The target is the bacterial type III-A CRISPR-associated protein Csm2.

Target sequence: MKPLDVPEDYVDAAEQVMKHLGQPDRQNPSRLRFSITTSKIRNILTLVSDIYNVESRRTAETMLPESNAKLQMLRIRILYEAGRDERDVKPFVEKSKLLEYIKGIQMNREKFIQFAHYMEALVAYHRYYGGRD

Starting binder sequence: EESFAELFQEVLEPIKKGKNPNEELLEELQEFFEAYESGGPEAREAIKEAFREFLEFAREDASQ

In silico complex, binder last:
Amino acid sequence: MKPLDVPEDYVDAAEQVMKHLGQPDRQNPSRLRFSITTSKIRNILTLVSDIYNVESRRTAETMLPESNAKLQMLRIRILYEAGRDERDVKPFVEKSKLLEYIKGIQMNREKFIQFAHYMEALVAYHRYYGGRD
Amino acid sequence: EESFAELFQEVLEPIKKGKNPNEELLEELQEFFEAYESGGPEAREAIKEAFREFLEFAREDASQ
């Protein structure tokens, strides 16, 4: 697993992920069809949000050991879920580069905050382009 | 008190039972084990707690 930084233009990056993940909707050209549901993406975001609630209130450069342990375990949880759901979760995880971005945080609190915002942008564009529950 | 080595082995069982031996998952678990070995007391305790939480999730999932 290669560590990567979330792009500075992470909102644009999240949009491109959803455009590549979705299939054209022939009945409504402004929308996409997704195999993955918003609920499955939101399950991952909820775990990120728990860590975000702690870390966003701090000003230290380095994440708490508890926050980082939960974040690294999130990588394990994502890999487990992708292995169980190769149709829906695996393609999303691969195209969004979640595992690489998590590995790139390396306890840097501000990088984690940016990653959390990237996850929110992913959910927002999934819904914007017509993602279903 | 349960040792981390025991927790680590218990986490491996549900993953092997999943019939999808994900080499990437196993590699990441090994890195997590190494992080425990090199960590201080606070990091070690945090990692143990995270493994306990995952183990509870994985056992419930495997029992369905």

Every structure and binding outcome here is a prediction from a modeled interface, and none has been measured.

Q: Is predicted binding better after the binder swap I15V, or not?

A: Not better; about the same. I15, in the binder's first helix, only grazes the target's Y80, and the shorter valine has no lasting contact with the target. Binder E24 also slips off target M1. Neither loss seems to count for much. The starting design remains the reference, the best design so far, on which each candidate is built.

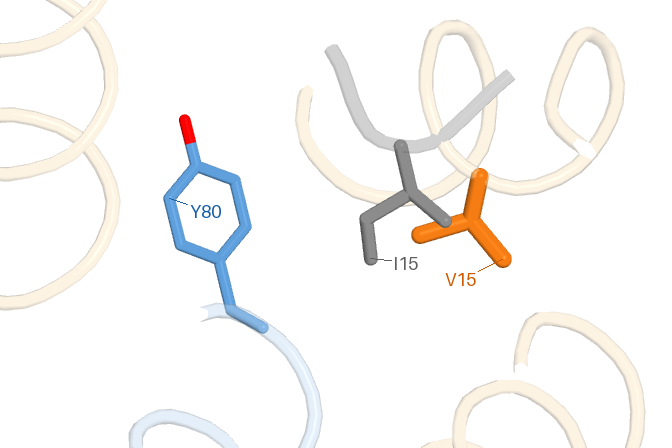
I15V beside target Y80, with the old side chain in gray, the new one in orange and the target in blue. Here and below, any dashes link polar atoms that lie close in one sampled model; a bond that most other predictions lack is treated as absent in the text.

Q: Does E31Y+A43V+A46R+F51W improve modeled complementarity with the target?

A: No, predicted binding worsens sharply. In the reference, binder E31 forms a salt bridge with target K103, A43 and A46 lie by the target's P65, and F51 rests against its M73. The candidate removes that charge and enlarges the other side chains. Crowding is plausible, but the complex cannot be modeled reliably, and no single swap can be blamed.

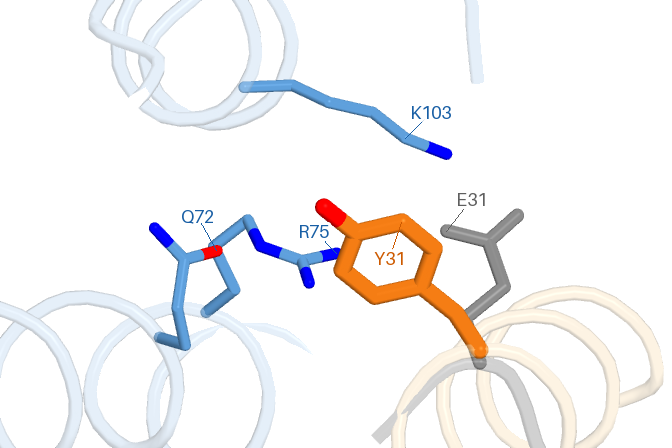
E31Y overlaid on the reference pose, with target Q72, R75 and K103.

Q: Real talk, is L25E bad news for predicted binding?

A: Yes, it suffers badly. L25, in the binder's second helix, nestles against the target's I76, L79 and Y80. With glutamate there, no trustworthy binding arrangement emerges. A charged group is costly to strip of water, and this greasy patch probably offers it nothing in return.

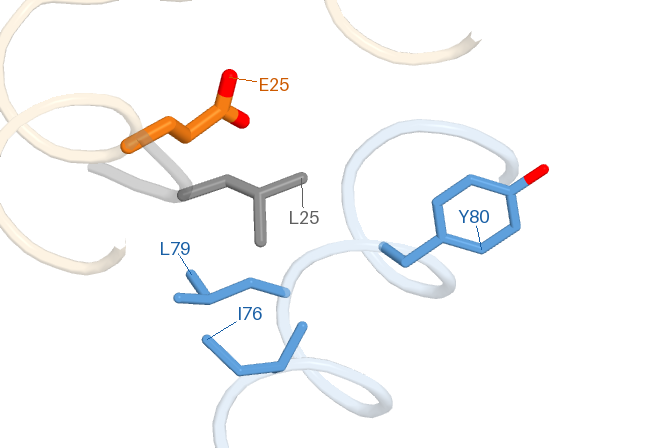
L25E overlaid on the reference pose, with target I76, L79 and Y80.

Q: May I ask whether E28D+E31V+A50K+A58P is bad news for the binder's predicted binding?

A: Yes, very bad news. Binder E28 normally pairs with target R75 and K103, and E31 also pairs with K103. The candidate shortens the first acid and removes the second. It also puts a charge where A50 meets the target's A69 and M73, and a helix-disrupting proline into the third helix. Any of these could hurt, and the model is too uncertain to separate them.

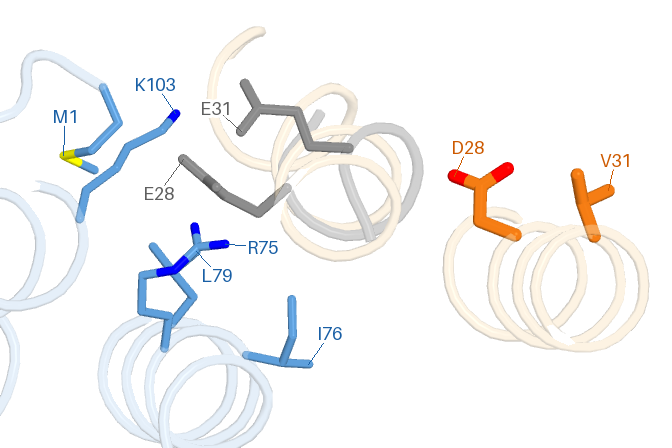
E28D and E31V overlaid on the reference pose, with target residues including R75, L79 and K103.

Q: Is binding expected to be better after F57Q, or not?

A: Not. It's far worse. F57, in the binder's third helix, lays its ring against target R77 and Y80. An aromatic face suits both a tyrosine and the long side chain of an arginine. Glutamine is smaller and polar, and with it the binder finds no convincing placement, which suggests that the ring is an important anchor.

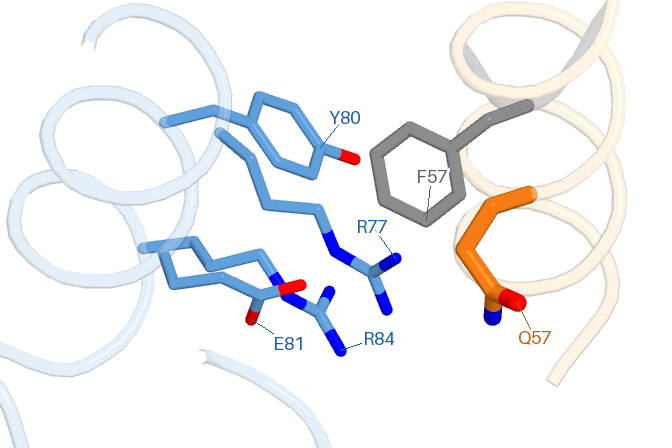
F57Q with target R77, Y80, E81 and R84.

Q: Does L7I+V11T+E24D+E28A improve the computed fit to the target?

A: No, predicted binding worsens. Binder positions 7 and 11 stay clear of the target, and D24 keeps the contacts E24 has with target M1 and L79. A28 still touches target R75 but gives up the salt bridges and the contact with L79.

Elsewhere, binder E27 pairs with target K103, I47 meets A69 as A50 leaves it, and F57 reaches E81. The lost bridges might explain the decline, but so might changes within the binder's first helix.

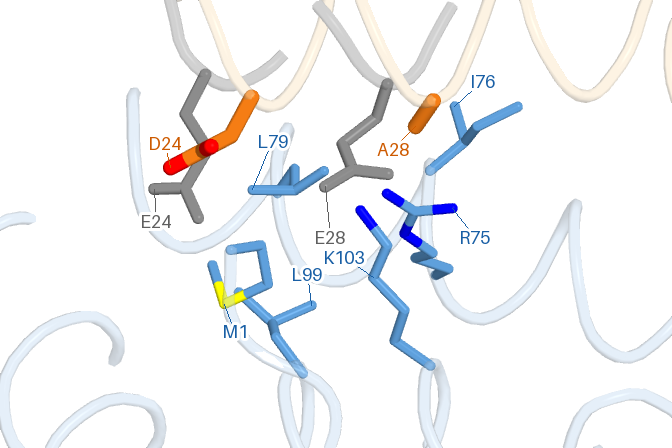
E28A and E24D with target residues including M1, R75, L79 and K103.

Q: Real talk, is E24D+E31W+I47M+F57A bad news for modeled binding?

A: Yes, it falls steeply. The candidate shortens binder E24 beside target M1 and L79, removes the acid facing K103, and alters I47 at the edge of the target's A69. It also strips the ring from F57. No dependable complex results. Given F57Q, the missing ring is a natural suspect, though the other swaps may contribute.

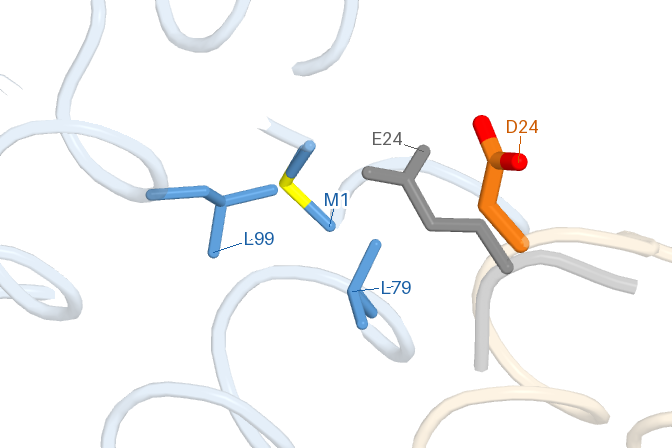
E24D with target M1, L79 and L99.

Q: If you don't mind my asking, is E28D+A43F+I47L+D61E bad news for predicted binding?

A: Yes, it's bad news. In the reference, binder D61 hydrogen-bonds to target Y80 and pairs with R84, while E28 pairs with R75 and K103. Both keep their charge but change their reach, which matters for such bonds. A43F and I47L meanwhile reshape the edge near the target's P65 and A69. The candidate's position on the target is uncertain, so the cause stays open.

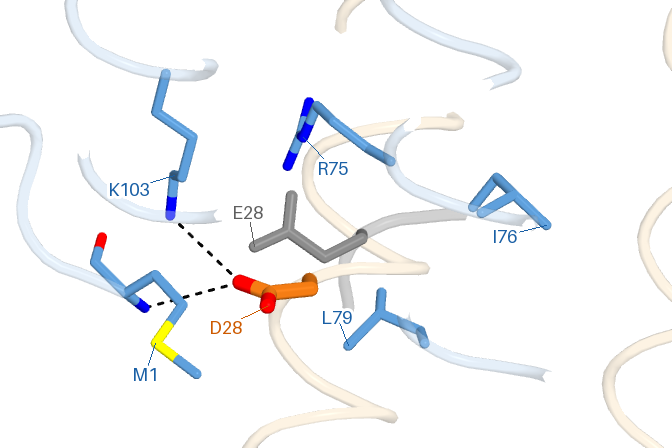
E28D with target residues including R75, L79 and K103.

Q: Is modeled binding better after L25F, or not?

A: Not. It's worse. Binder L25 touches target I76, L79 and Y80, whereas phenylalanine keeps only L79. Taken with L25E, this suggests that the site needs both a nonpolar side chain and a suitable shape. A flat, rigid ring apparently cannot settle where branched leucine does.

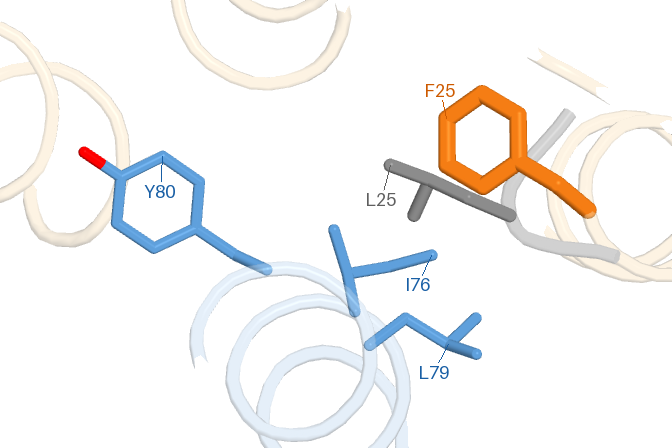
L25F with target I76, L79 and Y80.

Q: Does E28A+L29I+F32Y+A46L improve predicted complementarity at the interface?

A: No, binding is expected to worsen greatly. Binder L29 leans on target I76, and F32 covers Q72, M73 and I76. The candidate changes the branching of one and adds a hydroxyl to the other, while removing the charge of E28 and enlarging A46 beside target P65 and E66. Disturbing the nonpolar center could be the trouble, but there is no reliable structure to check.

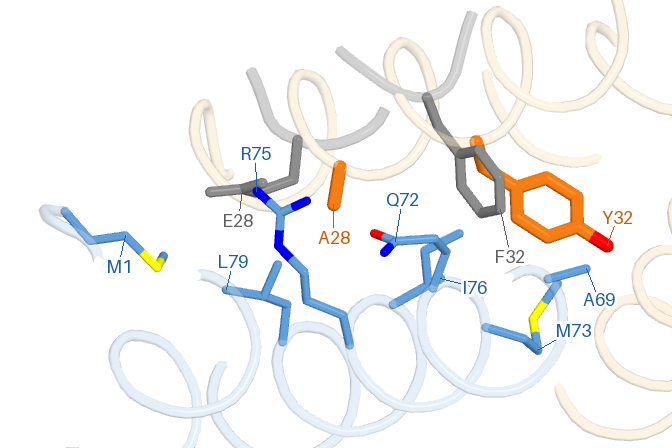
F32Y and E28A with target residues including Q72, M73, R75 and I76.

Q: Real talk, is E28A+A35L+E42K+A43V bad news for predicted binding?

A: No, good news: it rises. Binder L35 reaches target Q72, which alanine does not. V43 sits firmly against target P65, and K42 lies along E66, replacing an acid near that acidic residue with a complementary charge. Binder I47 takes over from A50 against target A69.

A28 touches R75 without the old salt bridges, and binder E31 trades target K103 for R75. The added contacts may outweigh those losses, but no swap earns the credit alone, and both E28A and A43V also appear in losing candidates. All four carry forward as the new reference.

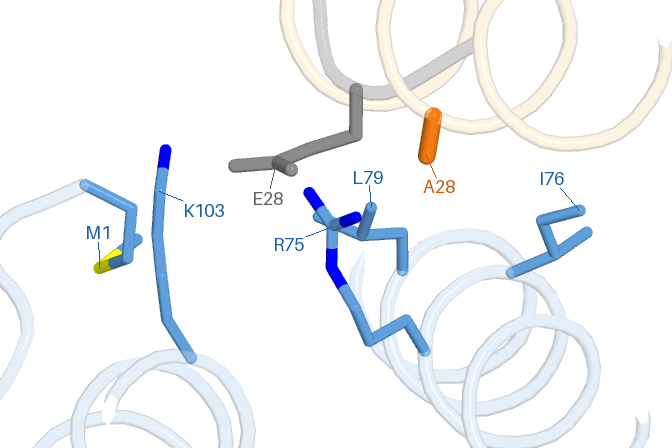
E28A with target residues including R75, L79 and K103.

Q: Might I ask whether N20R is bad news for the binder's expected binding?

A: Yes, it's bad news. N20 lies in a binder loop and hydrogen-bonds to target E86 in the starting design, but in the present reference it has no stable partner on the target. Arginine finds none either. Binder F54 does lose touch with target I76, hinting at an indirect shift, but the local contacts do not explain the result.

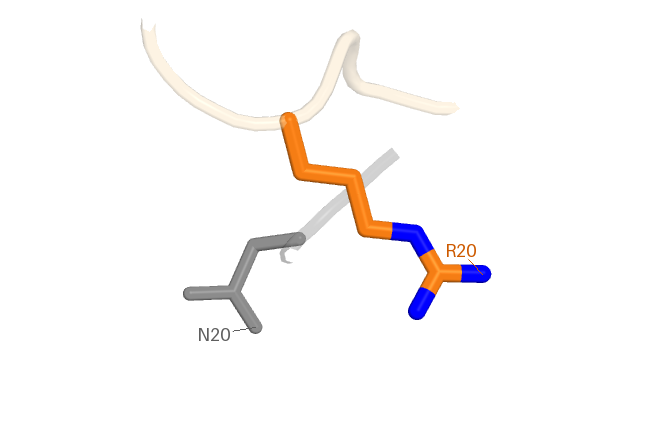
N20R, with no target residue near enough to be drawn.

Q: Is predicted binding better after E31Q, or not?

A: Not. It's much worse. Binder E31 forms a salt bridge with target R75, and glutamine, similar in size but neutral, merely brushes that arginine. The surroundings shift too: binder L35 moves from target Q72 to A69, F54 loses I76, and L25 gains Y80. With E28 already gone, the charge at position 31 probably matters for holding the second helix in place.

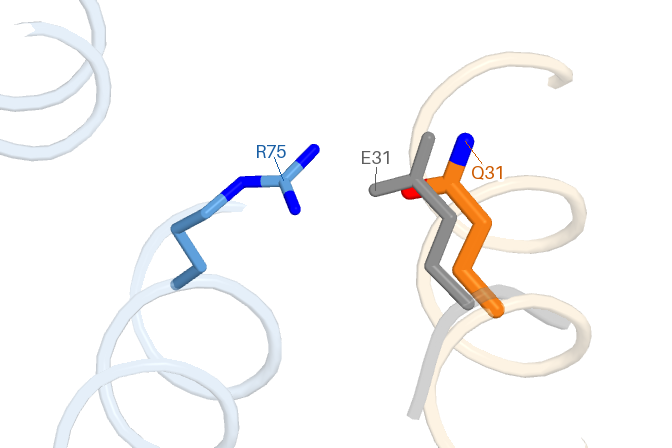
E31Q with target R75.

Q: Does N22E+F32I+A46G+F54Y improve the modeled fit at the interface?

A: No, predicted binding drops a long way. Binder I32 keeps target Q72 and M73 but misses I76, and Y54 keeps M73, I76 and R77 but loses Y80. G46 lets go of target E66, E22 loses a faint touch on L79, and L35 leaves Q72.

Binder E24 gains salt bridges with target R75 and K103 and a hydrogen bond to the backbone of M1. These polar gains seem unable to repay the thinner packing, although the swaps cannot be judged individually.

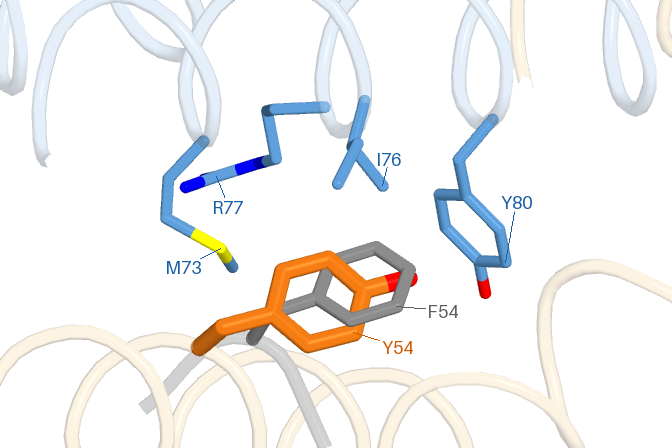
F54Y with target M73, I76, R77 and Y80.

Q: Real talk, is A50L bad news for computed binding?

A: No, good news: predicted binding improves. In the reference, binder A50 touches only target M73. Leucine keeps that contact and extends to A69 and K70, and binder E27 gains a salt bridge with target K103. The larger nonpolar side chain probably fills space that alanine leaves open, and leucine is comfortable in a helix. A50L joins the reference.

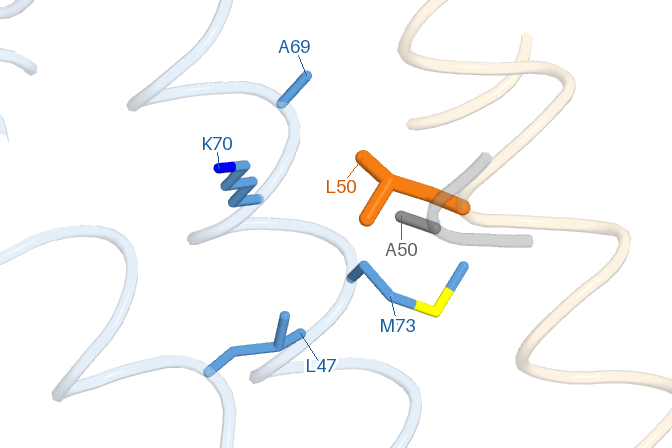
A50L with target L47, A69, K70 and M73.

Q: I would like to ask whether L25E+A46F+F51N+F57W is bad news for predicted binding.

A: Yes, it's bad news. Binder E25 keeps target L79 but loses I76. F46 reaches target E66, A69 and K70, while its neighbor V43 comes away from P65 and E66. N51 only skims M73, as F51 does, and W57 preserves the contacts with R77, Y80 and E81.

The binder's first helix also moves in, with V11 on target I76 and both P14 and I15 on Y80. New contacts evidently do not guarantee a gain. L25E is a likely liability, given its earlier showing alone.

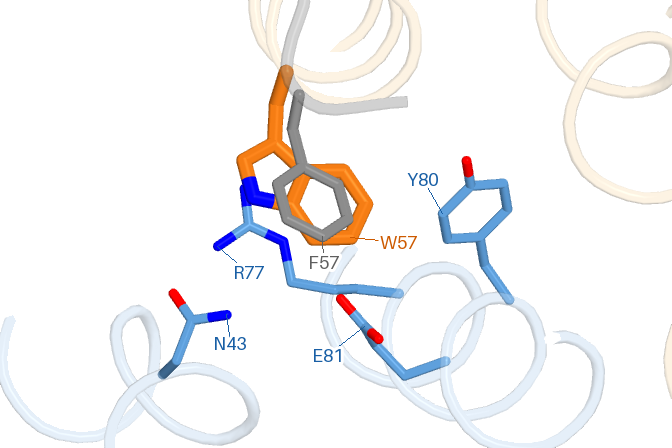
F57W with target N43, R77, Y80 and E81.

Q: Is binding predicted to be better after E24I+V43T+A46N+F54I, or not?

A: Not. It's far worse. Binder F54 spans target M73, I76, R77 and Y80, a stretch that isoleucine is unlikely to cover. The candidate also makes V43 more polar against target P65 and E66, replaces E24 beside M1 and L79, and puts asparagine at position 46. Losing the ring may matter most, but with no credible model of the complex, that is only a guess.

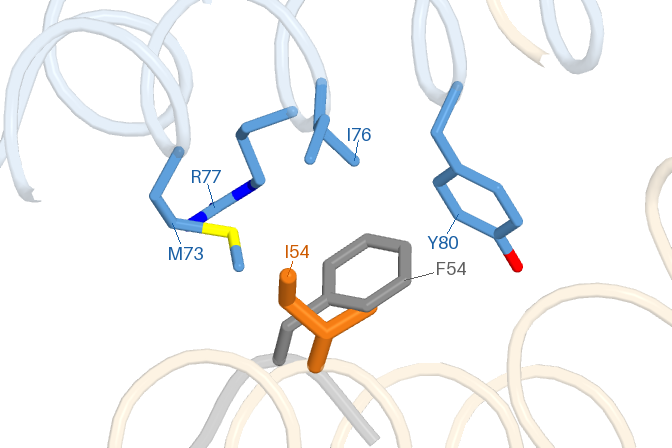
F54I overlaid on the reference pose, with target M73, I76, R77 and Y80.

Q: Does L29V improve computed complementarity with the target?

A: No, predicted binding worsens. Valine still touches target I76, as binder L29 does, while F32 gains target A69 and F54 loses R77. Valine is shorter and less suited to a helix, so it may support the surrounding packing less well even with the same partner.

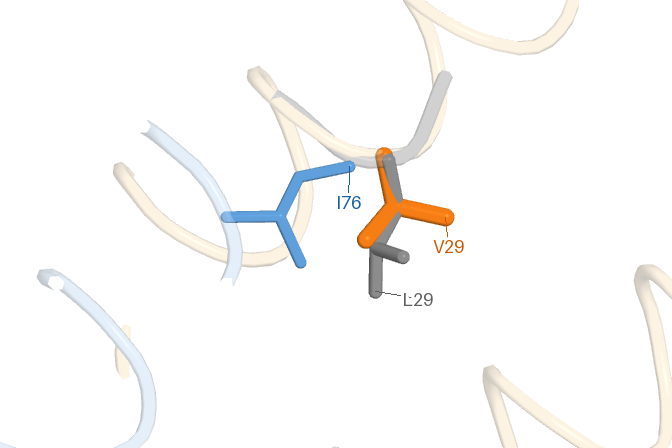
L29V with target I76.

The best design overall is the starting binder with E28A+A35L+E42K+A43V+A50L. Its interface is modeled with confidence, and it is predicted to bind far better than the start.

Final binder sequence: EESFAELFQEVLEPIKKGKNPNEELLEALQEFFELYESGGPKVREAIKELFREFLEFAREDASQ

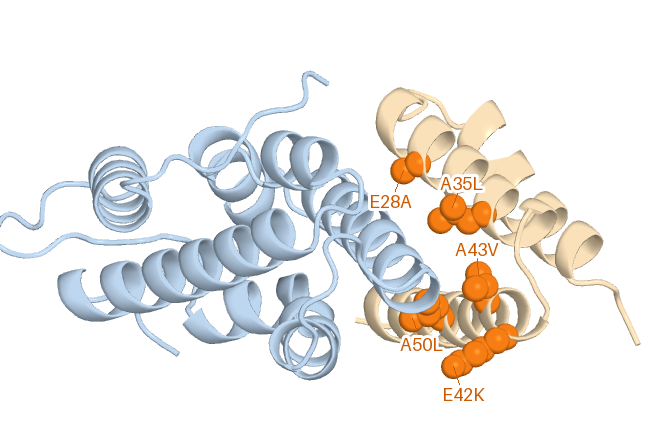
The whole final complex, with the target in pale blue, the binder in pale orange and the side chains that differ from the start as orange spheres.

So what does Csm2 want from a binder? The predictions favor well-fitted nonpolar side chains from the binder's second and third helices, laid along the target helix that runs through A69, M73, I76, L79 and Y80. Single swaps support leucine at binder positions 25 and 29 against target I76, leucine at 50 across A69, K70 and M73, and an aromatic ring at 57 against R77 and Y80. Binder F32 and F54 make broad central contacts and look worth keeping, though they are only ever changed alongside other residues.

Around that center, the predictions favor an acid at binder position 31 facing target R75, at least when position 28 is alanine. The final model also pairs binder E27 with target K103, D61 with Y80 and R84, and K42 with E66. Binder L35 on target Q72 and V43 on P65 extend the packing, but they, K42 and A28 have support only as a group.

The predictions disfavor a charge or a phenylalanine ring at binder position 25, a shorter side chain at 29, neutralizing 31, losing the ring at 57, and arginine at loop position 20. Extra contacts elsewhere are not expected to rescue a design that loosens the nonpolar center.